An aspartate sits on a target loop, in a site that also offers a basic loop and several glutamates on strands. The target is a putative beta-lactamase-inhibitor-like, PepSY-like domain-containing protein from Flavobacterium, and the binder is an antibody Fv.

Target sequence: MKNIILFALLLSGGFFCTAQSSKISVAELPQPAKIFLSKHYKNRPVASCRKKDASTAPYEVRLAQGTAIKFAENGDWREVDGDGASLPKAMLPENVAEYIQANFPRKRITSIEKSANSIEVNLNGDIALAFDAKGQLLQ

Starting design: VH: QVQLVQSGAEVKKPGSSVKVSCKASGYTFTKYNIHWVRQAPGQGLEWIGVIRLHRGKTAYNQKFKGRATITADKSTSTAYMELSSLRSEDTAVYYCARGPSFPTVKNTGLDVWGQGTLVTVSS VL: QIQLTQSPSSLSASVGDRVTITCSASSSIDDLYWYQQKPGKAPKAWIYKASNLQSGVPSRFSGSGSGTDYTLTISSLQPEDFATYYCQQQEDKPYTFGGGTKVEIK

Folding the sequences together gives this model.
């Protein structure tokens, strides 16, 4: 049975078709998503796991500690948001992690967004860095 | 020349919503963030949230979770803050302020402020 | 979330006095900012990154500090300096302000 998040409020006129989100188990995640969680968040409790309809990153996992991860249909990760917690540099290509360590040594990674052509890394203090797929800084 | 011009004062009843606008001019809108800050009468400054214009991402003070919505229209260089389920303690002057987004050359904090919008919530 | 405690909450001073305002953070920060606000007006950016004066700010103002303890100093108070001064941190969200220090003439 699918969980409807905004059902009552979105049935009034003036809205498009509402996006629906279904509760799923961790076992129902695509294999690359499970590998990601075991590699970076081993032994971290999952607070919720959902699949959204009509999304380019439909799998949404929230950890009990607050971190939220979005995965593509094939299970590749697309977004990680620490919800105030620091994200490990190990999620990034080595040259990107080295750039951040060299130029922002006292800053923490707060979120990462990945697309086919770029990686956006957000640090605390509203610092947003964009890198191409090869890890070179975009400006 | 850099300006933020806000919409006019509003009087609202408890339980209603208000949407304050903030029109930017004199700079490249998408290269900066817009913050919202309020000040109740006789009180200090309280940060509400921010929109990062280049990707439209928002973040909110947890105090306003579920009630505040920050949006922007890039075609008009205008940011908006909507506050729902208004209470008398929401009576305040609401400010928008421009903040840097890296790779902006200098991080000068909230360097340009709107004139403020008084929102009065009374029955 | 990071709390900022300003001291004093208000002070009365004469033209020509040296005035010092403090801002203490609940945890270490790198980015502290100061704003001046006059009654009925929006805040103005005043000092950025602890010690850098915004354009147009008179040289009698200075800022210092690091980690958790920050100060704003006015070396010789002038009539136009009577205002409320706020510190703000932008280390982590929510980007909190101090409670303000009101500087009054006496």
């Amino acid at each position: 049975m699918k969980n409807i998040i905004l059902f009552a409020l979105l049935l009034s006129g003036g809205f498009f078709c509402t996006a629906q989100s279904s509760k799923i188990s961790v076992a129902e995640l695509p294999q690359p998503a499970k590998i990601f969680l075991s590699k970076h968040y081993k032994n971290r409790p999952v607070a919720s796991c959902r699949k959204k309809d009509a999304s380019t990153a439909p799998y949404e996992v929230r950890l009990a500690q607050g971190t939220a991860i979005k995965f593509a249909e094939n299970g590749d990760w697309r977004e990680v948001d620490g919800d105030g917690a620091s994200l490990p540099k190990a999620m990034l290509p080595e040259n990107v992690a080295e750039y951040i360590q060299a130029n922002f040594p006292r800053k923490r990674i707060t979120s990462i967004e990945k697309s086919a052509n770029s990686i956006e890394v957000n640090l605390n203090g509203d610092i947003a860095l964009a890198f191409d797929a090869k890890g070179q800084l975009l400006q | 020349q850099v300006q933020l011009v806000q919409s006019g004062a509003e009087v609202k009843k408890p339980g209603s919503s208000v949407k304050v606008s903030c029109k930017a001019s004199g700079y490249t809108f998408t290269k900066y963030n817009i913050h919202w800050v309020r000040q109740a009468p006789g009180q200090g400054l309280e940060w509400i949230g921010v929109i990062r214009l280049h990707r439209g991402k928002t973040a909110y003070n947890q105090k306003f979770k579920g009630r505040a919505t920050i949006t922007a229209d890039k075609s008009t260089s205008t940011a908006y803050m909507e506050l729902s389920s208004l209470r008398s303690e929401d009576t305040a002057v609401y400010y928008c302020a421009r903040g840097p987004s890296f790779p902006t050359v200098k991080n000068t904090g909230l360097d340009v402020w709107g004139q403020g919008t008084l929102v009065t919530v009374s029955s | 979330q990071i709390q900022l405690t300003q001291s004093p909450s208000s002070l009365s001073a004469s033209v020509g006095d040296r005035v010092t305002i403090t801002c203490s953070a609940s945890s270490s920060i790198d980015d502290l900012y100061w704003y001046q606000q006059k009654p009925g007006k929006a805040p103005k950016a005043w000092i950025y990154k602890a010690s850098n004066l915004q354009s147009g700010v008179p040289s009698r103002f200075s800022g210092s500090g690091s980690g958790t303890d920050y100060t704003l100093t006015i070396s010789s108070l002038q009539p136009e300096d009577f205002a409320t001064y706020y510190c703000q941190q932008q280390e982590d969200k929510p980007y909190t302000f101090g409670g303000g220090t009101k500087v009054e003439i006496k």

All structures and outcomes here are computational predictions, and the effects on binding have not been measured experimentally. H: and L: mark the binder's heavy and light chains, numbered sequentially rather than by an antibody scheme. Unprefixed residues are the target's.

Initially that aspartate, D126, meets L:K93 and L:Y95. Light-chain aspartates pair with R106, K107 and R108, while CDR-H2 engages E79, E113 and E120. Each variant is made from the baseline, the best design so far, and compared with it.

## Variant 1

What do L:D31R and L:D92N do to the starting design?

Result: They are expected to reduce affinity, so the baseline stays. The aspartates form salt bridges with K107 and R108; reversing one charge and neutralizing the other probably costs that attraction, though the variant cannot be placed reliably.

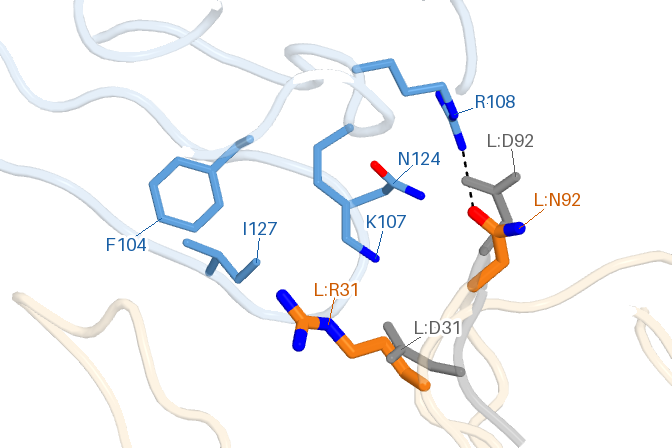
L:D31R and L:D92N with K107 and R108, showing old side chains in gray, new ones in orange and target residues in blue. Here and below, any dashes link polar atoms that lie close in one sampled model; only those that persist from model to model count as bonds in the text.

## Variant 2

How do H:R55Q and H:P103D fare?

Result: Predicted affinity is about unchanged, and neither is kept. H:Q55 trades salt bridges with E113 and E120 for a hydrogen bond to N122, while H:D103 only grazes A128 and Q139. The binder shifts, passing D126 from L:K93 and L:Y95 to H:N33 and H:H35. Gains and losses may cancel.

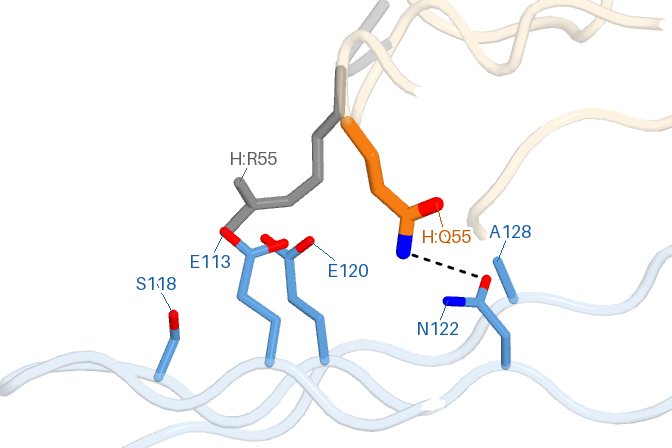
H:R55Q with E113, E120 and N122.

## Variant 3

What follows from H:T104S with L:Q90M?

Result: The calculation strongly favors the pair, which becomes the baseline. Both positions previously make little contact. Now H:S104 and L:M90 form backbone-to-backbone hydrogen bonds with A128 and G125, respectively, and the methionine rests against D126. That aspartate again switches to H:N33 and H:H35 as the binder moves. A closer main-chain fit may explain the gain, but neither replacement can be credited alone.

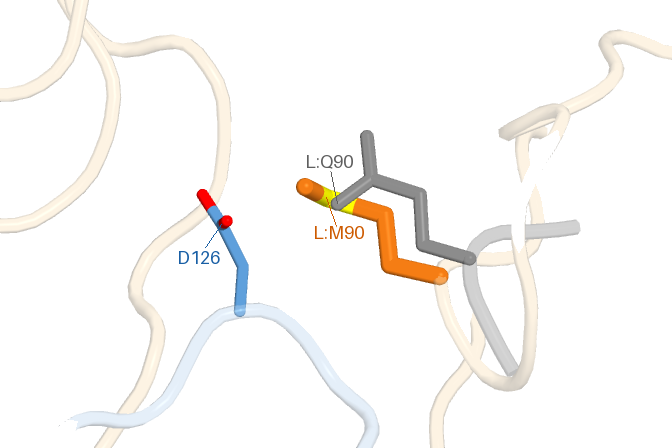
L:Q90M with D126.

## Variant 4

How do H:F102P and L:D30W compare with this baseline?

Result: A large drop in affinity is expected, and both are discarded. H:F102 lies across E120, A128 and A130, whereas proline meets D126 and I127 in a shifted complex. L:W30 still touches R106 but cannot form the salt bridge. Either loss could matter.

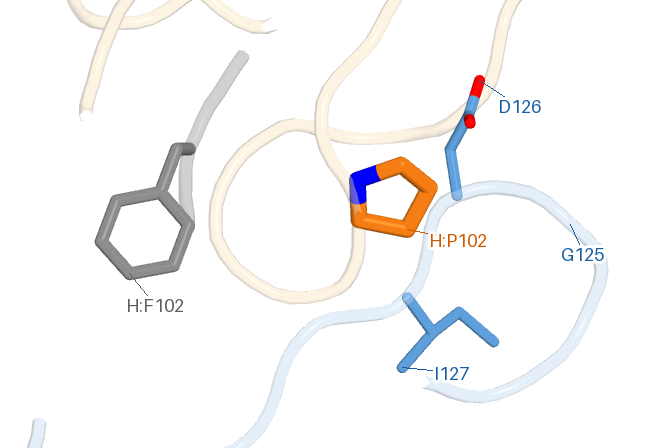
H:F102P with D126 and I127, the old binder superposed on the new pose.

## Variant 5

What happens with H:R55I and L:D92E?

Result: Strongly disfavored by the calculation, they are set aside. Isoleucine cannot reproduce arginine's salt bridges with E113 and E120, and glutamate may be too long to pair well with R108. Without a dependable model of the complex, both explanations are tentative.

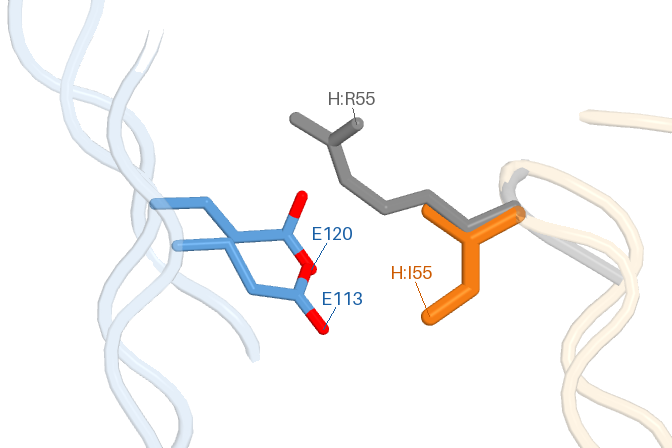
H:R55I with E113 and E120, the variant superposed on the earlier pose.

## Variant 6

Do H:H54K and L:E91T change predicted affinity?

Result: They are expected to reduce it sharply, and the baseline holds. H:K54 loses histidine's hydrogen bond to E120. L:T91 bonds to N124 and G125 through its backbone but gives up the side-chain bond to N124. The binder also shifts, separating H:N33, H:H35 and H:P100 from D126, which may add to the cost.

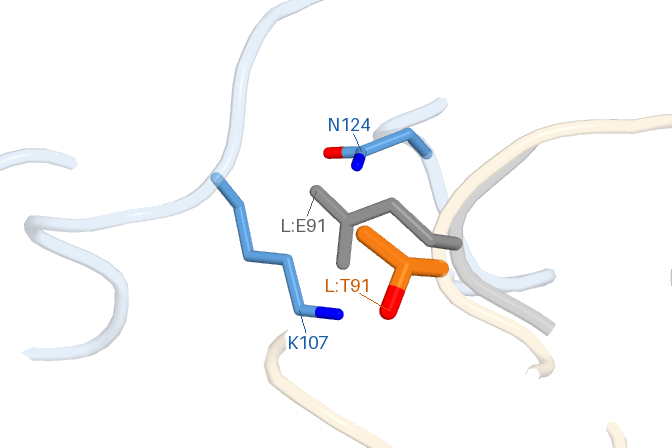
L:E91T with K107 and N124.

## Variant 7

What does L:K93Y do alone?

Result: It is expected to enhance affinity and joins the baseline. The lysine has no persistent contact at this stage, and tyrosine merely brushes D126. L:Y95 regains its hydrogen bond to D126 while L:M90 eases away, so the benefit may be indirect.

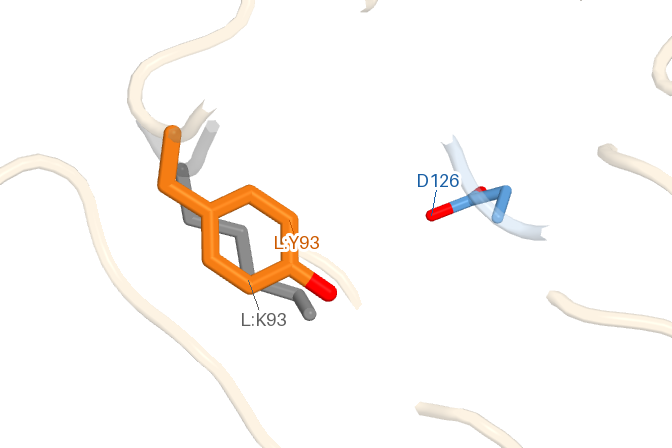
L:K93Y with D126.

## Variant 8

How does the calculation treat H:H35L with L:D92N?

Result: It disfavors them, and neither is retained. Leucine cannot make histidine's hydrogen bond to D126; H:N33 loses its bond there too, although L:Y93 gains one. L:N92 holds R108 by a hydrogen bond, plausibly a poorer match than the former salt bridge.

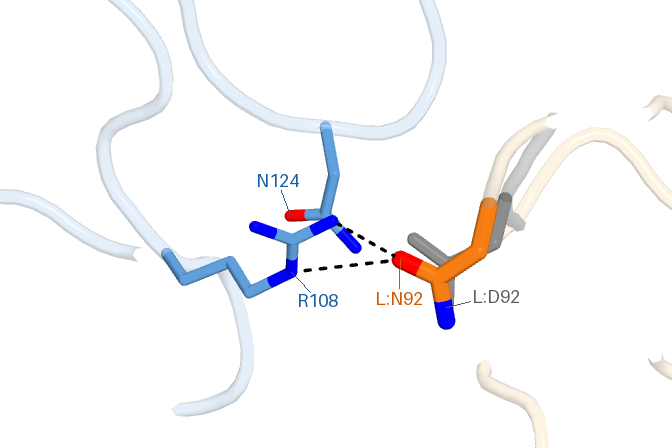
L:D92N with R108 and N124.

## Variant 9

What comes of H:R55Y and L:Y95F?

Result: Predicted affinity falls steeply, so the baseline remains. H:Y55 lies against E120 and A128 without arginine's salt bridge to E120. L:F95 stays against D126 but, lacking a hydroxyl, loses its hydrogen bonds there. In this shifted complex, packing appears not to compensate for lost polar contacts.

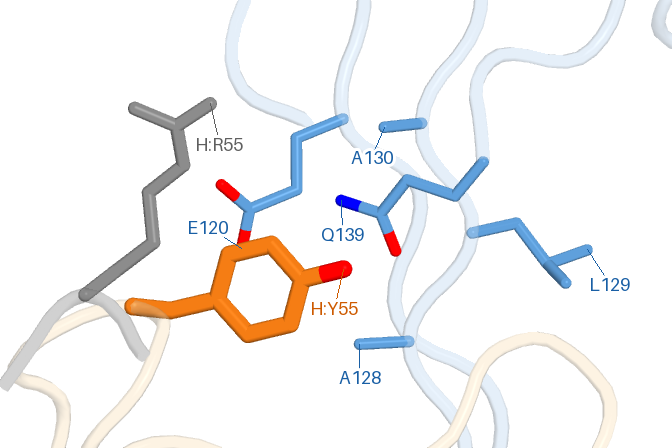
H:R55Y with E120 and A128, the old binder superposed on the new pose.

## Variant 10

What is the effect of H:P100S?

Result: The calculation is essentially indifferent, and proline stays. Serine preserves proline's packing against D126 and adds hydrogen bonds to it, while H:S104 gains one to the A128 backbone. These contacts do not explain the tie.

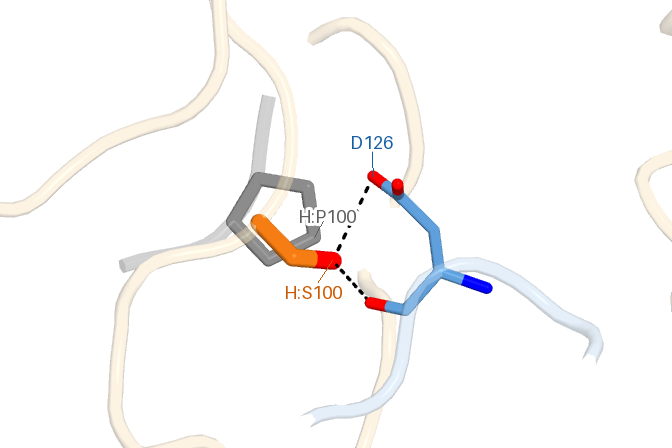
H:P100S with D126.

## Variant 11

Where do L:D30E and L:Y93N lead?

Result: They are expected to reduce affinity greatly and are dropped. L:E30 keeps the charge and still touches R106, yet loses the salt bridge, suggesting that length matters. L:N93 gives up tyrosine's light contact with D126, and a hydrogen bond from L:Y95 to D126 disappears.

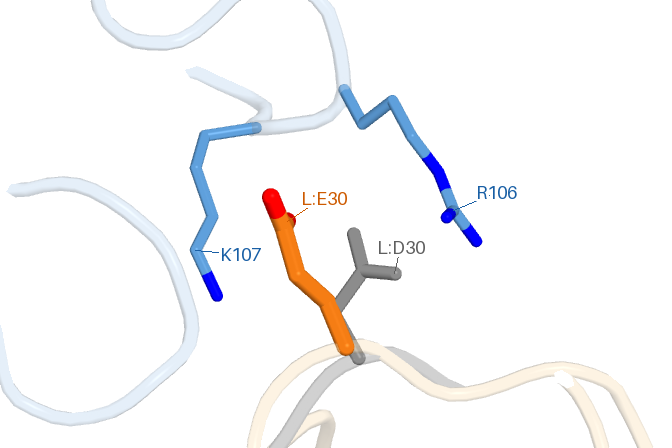
L:D30E with R106 and K107.

## Variant 12

What if H:N107G accompanies L:D92S?

Result: The pair is heavily disfavored by the calculation and goes no further. Glycine removes the side chain that hydrogen-bonds to the G125 backbone, and serine scarcely reaches R108, ending that salt bridge. Both losses may contribute.

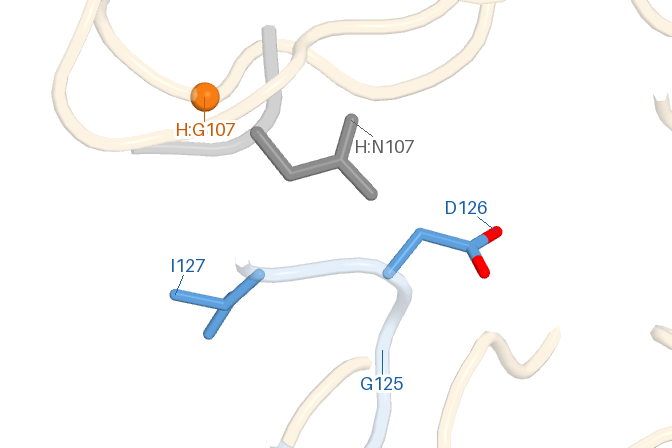
H:N107G with G125, D126 and I127.

## Variant 13

How does H:R55Y fare alongside L:D92P?

Result: Much lower affinity is expected, leaving the baseline in place. The replacements remove charged partners of E120 and R108, and proline may distort CDR-L3. The modeled arrangement is too uncertain to assign new contacts.

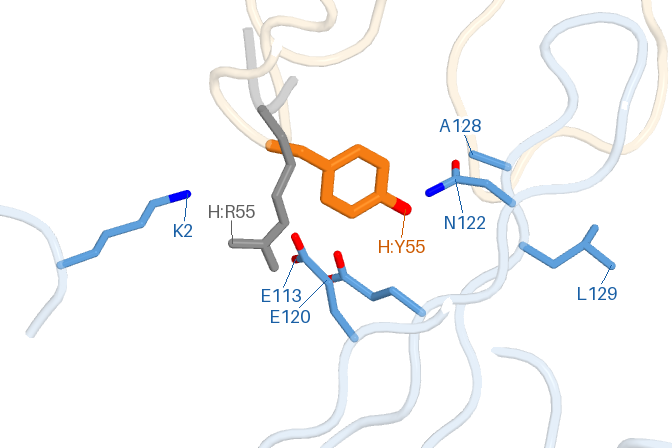
H:R55Y with E113, E120 and N122.

## Variant 14

What do L:M90Y and L:E91L bring?

Result: The calculation strongly disfavors them, and neither is adopted. L:Y90 turns light contact with G125 and D126 into packing and a hydrogen bond to D126. L:L91 keeps its backbone bond to N124 and leans on K107. However, the binder moves, breaking the H:R55 salt bridge with E120 and the H:N33 bond to D126. Added bulk may displace the heavy chain.

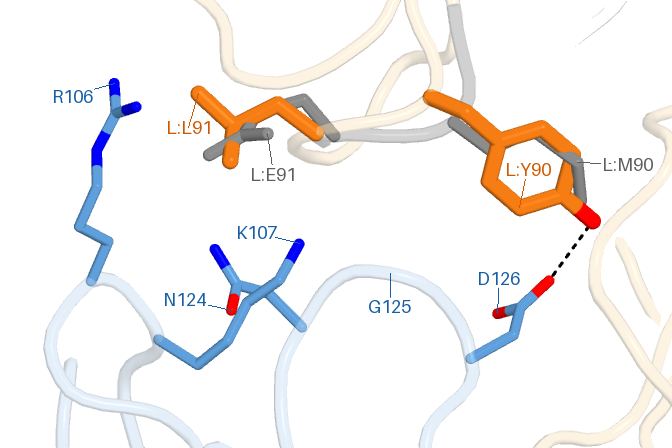
L:M90Y and L:E91L with K107, N124, G125 and D126.

## Variant 15

How do H:K57R and L:M90D affect the design?

Result: They are expected to reduce affinity substantially and are rejected. No trustworthy placement emerges. Aspartate would put negative charge near D126, while arginine might disturb lysine's salt bridge with E79 or crowd the positive K70.

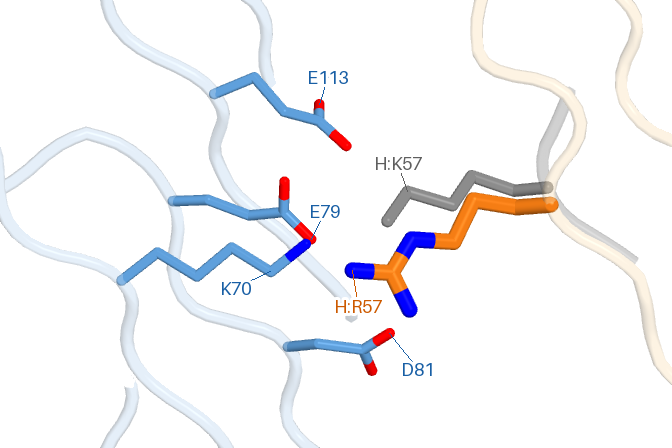
H:K57R with K70 and E79, the variant superposed on the earlier pose.

## Variant 16

What happens when H:P100S comes with H:K106I?

Result: The combination is favored by the calculation and becomes the baseline. H:S100 exchanges proline's packing for a hydrogen bond to the D126 backbone, and H:S104 gains bonds to the backbones of D126 and A128. Because H:P100S alone is neutral, H:K106I appears to supply the gain, by itself or together with the serine. Like the lysine, H:I106 only skims I127, so its own contacts do not explain why.

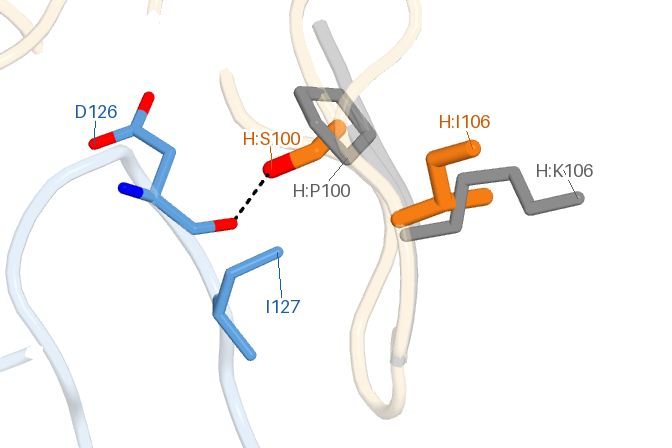
H:P100S and H:K106I with D126 and I127.

## What the target wants

The best design overall is variant 16, carrying H:P100S, H:T104S, H:K106I, L:Q90M and L:K93Y. The calculation strongly favors it over the start, and its interface is modeled with confidence.

Final design: VH: QVQLVQSGAEVKKPGSSVKVSCKASGYTFTKYNIHWVRQAPGQGLEWIGVIRLHRGKTAYNQKFKGRATITADKSTSTAYMELSSLRSEDTAVYYCARGSSFPSVINTGLDVWGQGTLVTVSS VL: QIQLTQSPSSLSASVGDRVTITCSASSSIDDLYWYQQKPGKAPKAWIYKASNLQSGVPSRFSGSGSGTDYTLTISSLQPEDFATYYCQQMEDYPYTFGGGTKVEIK

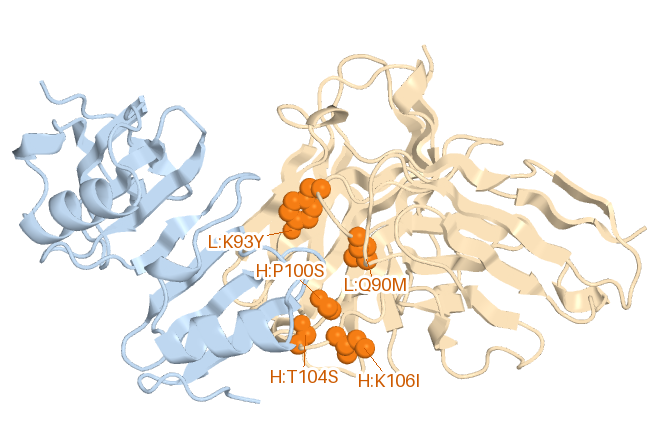
The final complex, with the target pale blue, the binder pale orange and side chains that differ from the start as orange spheres.

The predictions favor hydrogen-bond donors around D126: H:H35 and L:Y95 for its carboxylate, and small polar H:S100, H:S104 and H:N107 for the main chain from G125 to A128. Nearby, they favor L:M90, whose backbone pairs with G125, and uncharged L:Y93 and H:I106 over lysines.

Elsewhere, the favored design matches charges. L:D30, L:D31 and L:D92 meet R106, K107 and R108, while H:R55 and H:K57 meet E120 and E79. H:H54 and L:E91 hydrogen-bond to E120 and N124, and aromatic H:F102 covers A128 and A130.

The calculations argue against neutralizing, reversing or lengthening those aspartates, replacing H:R55 with a hydrophobic or aromatic residue, stripping donors from D126, removing the H:F102 ring, or exchanging L:M90 for tyrosine or aspartate. These cautions all come from paired replacements, so each position's share remains uncertain.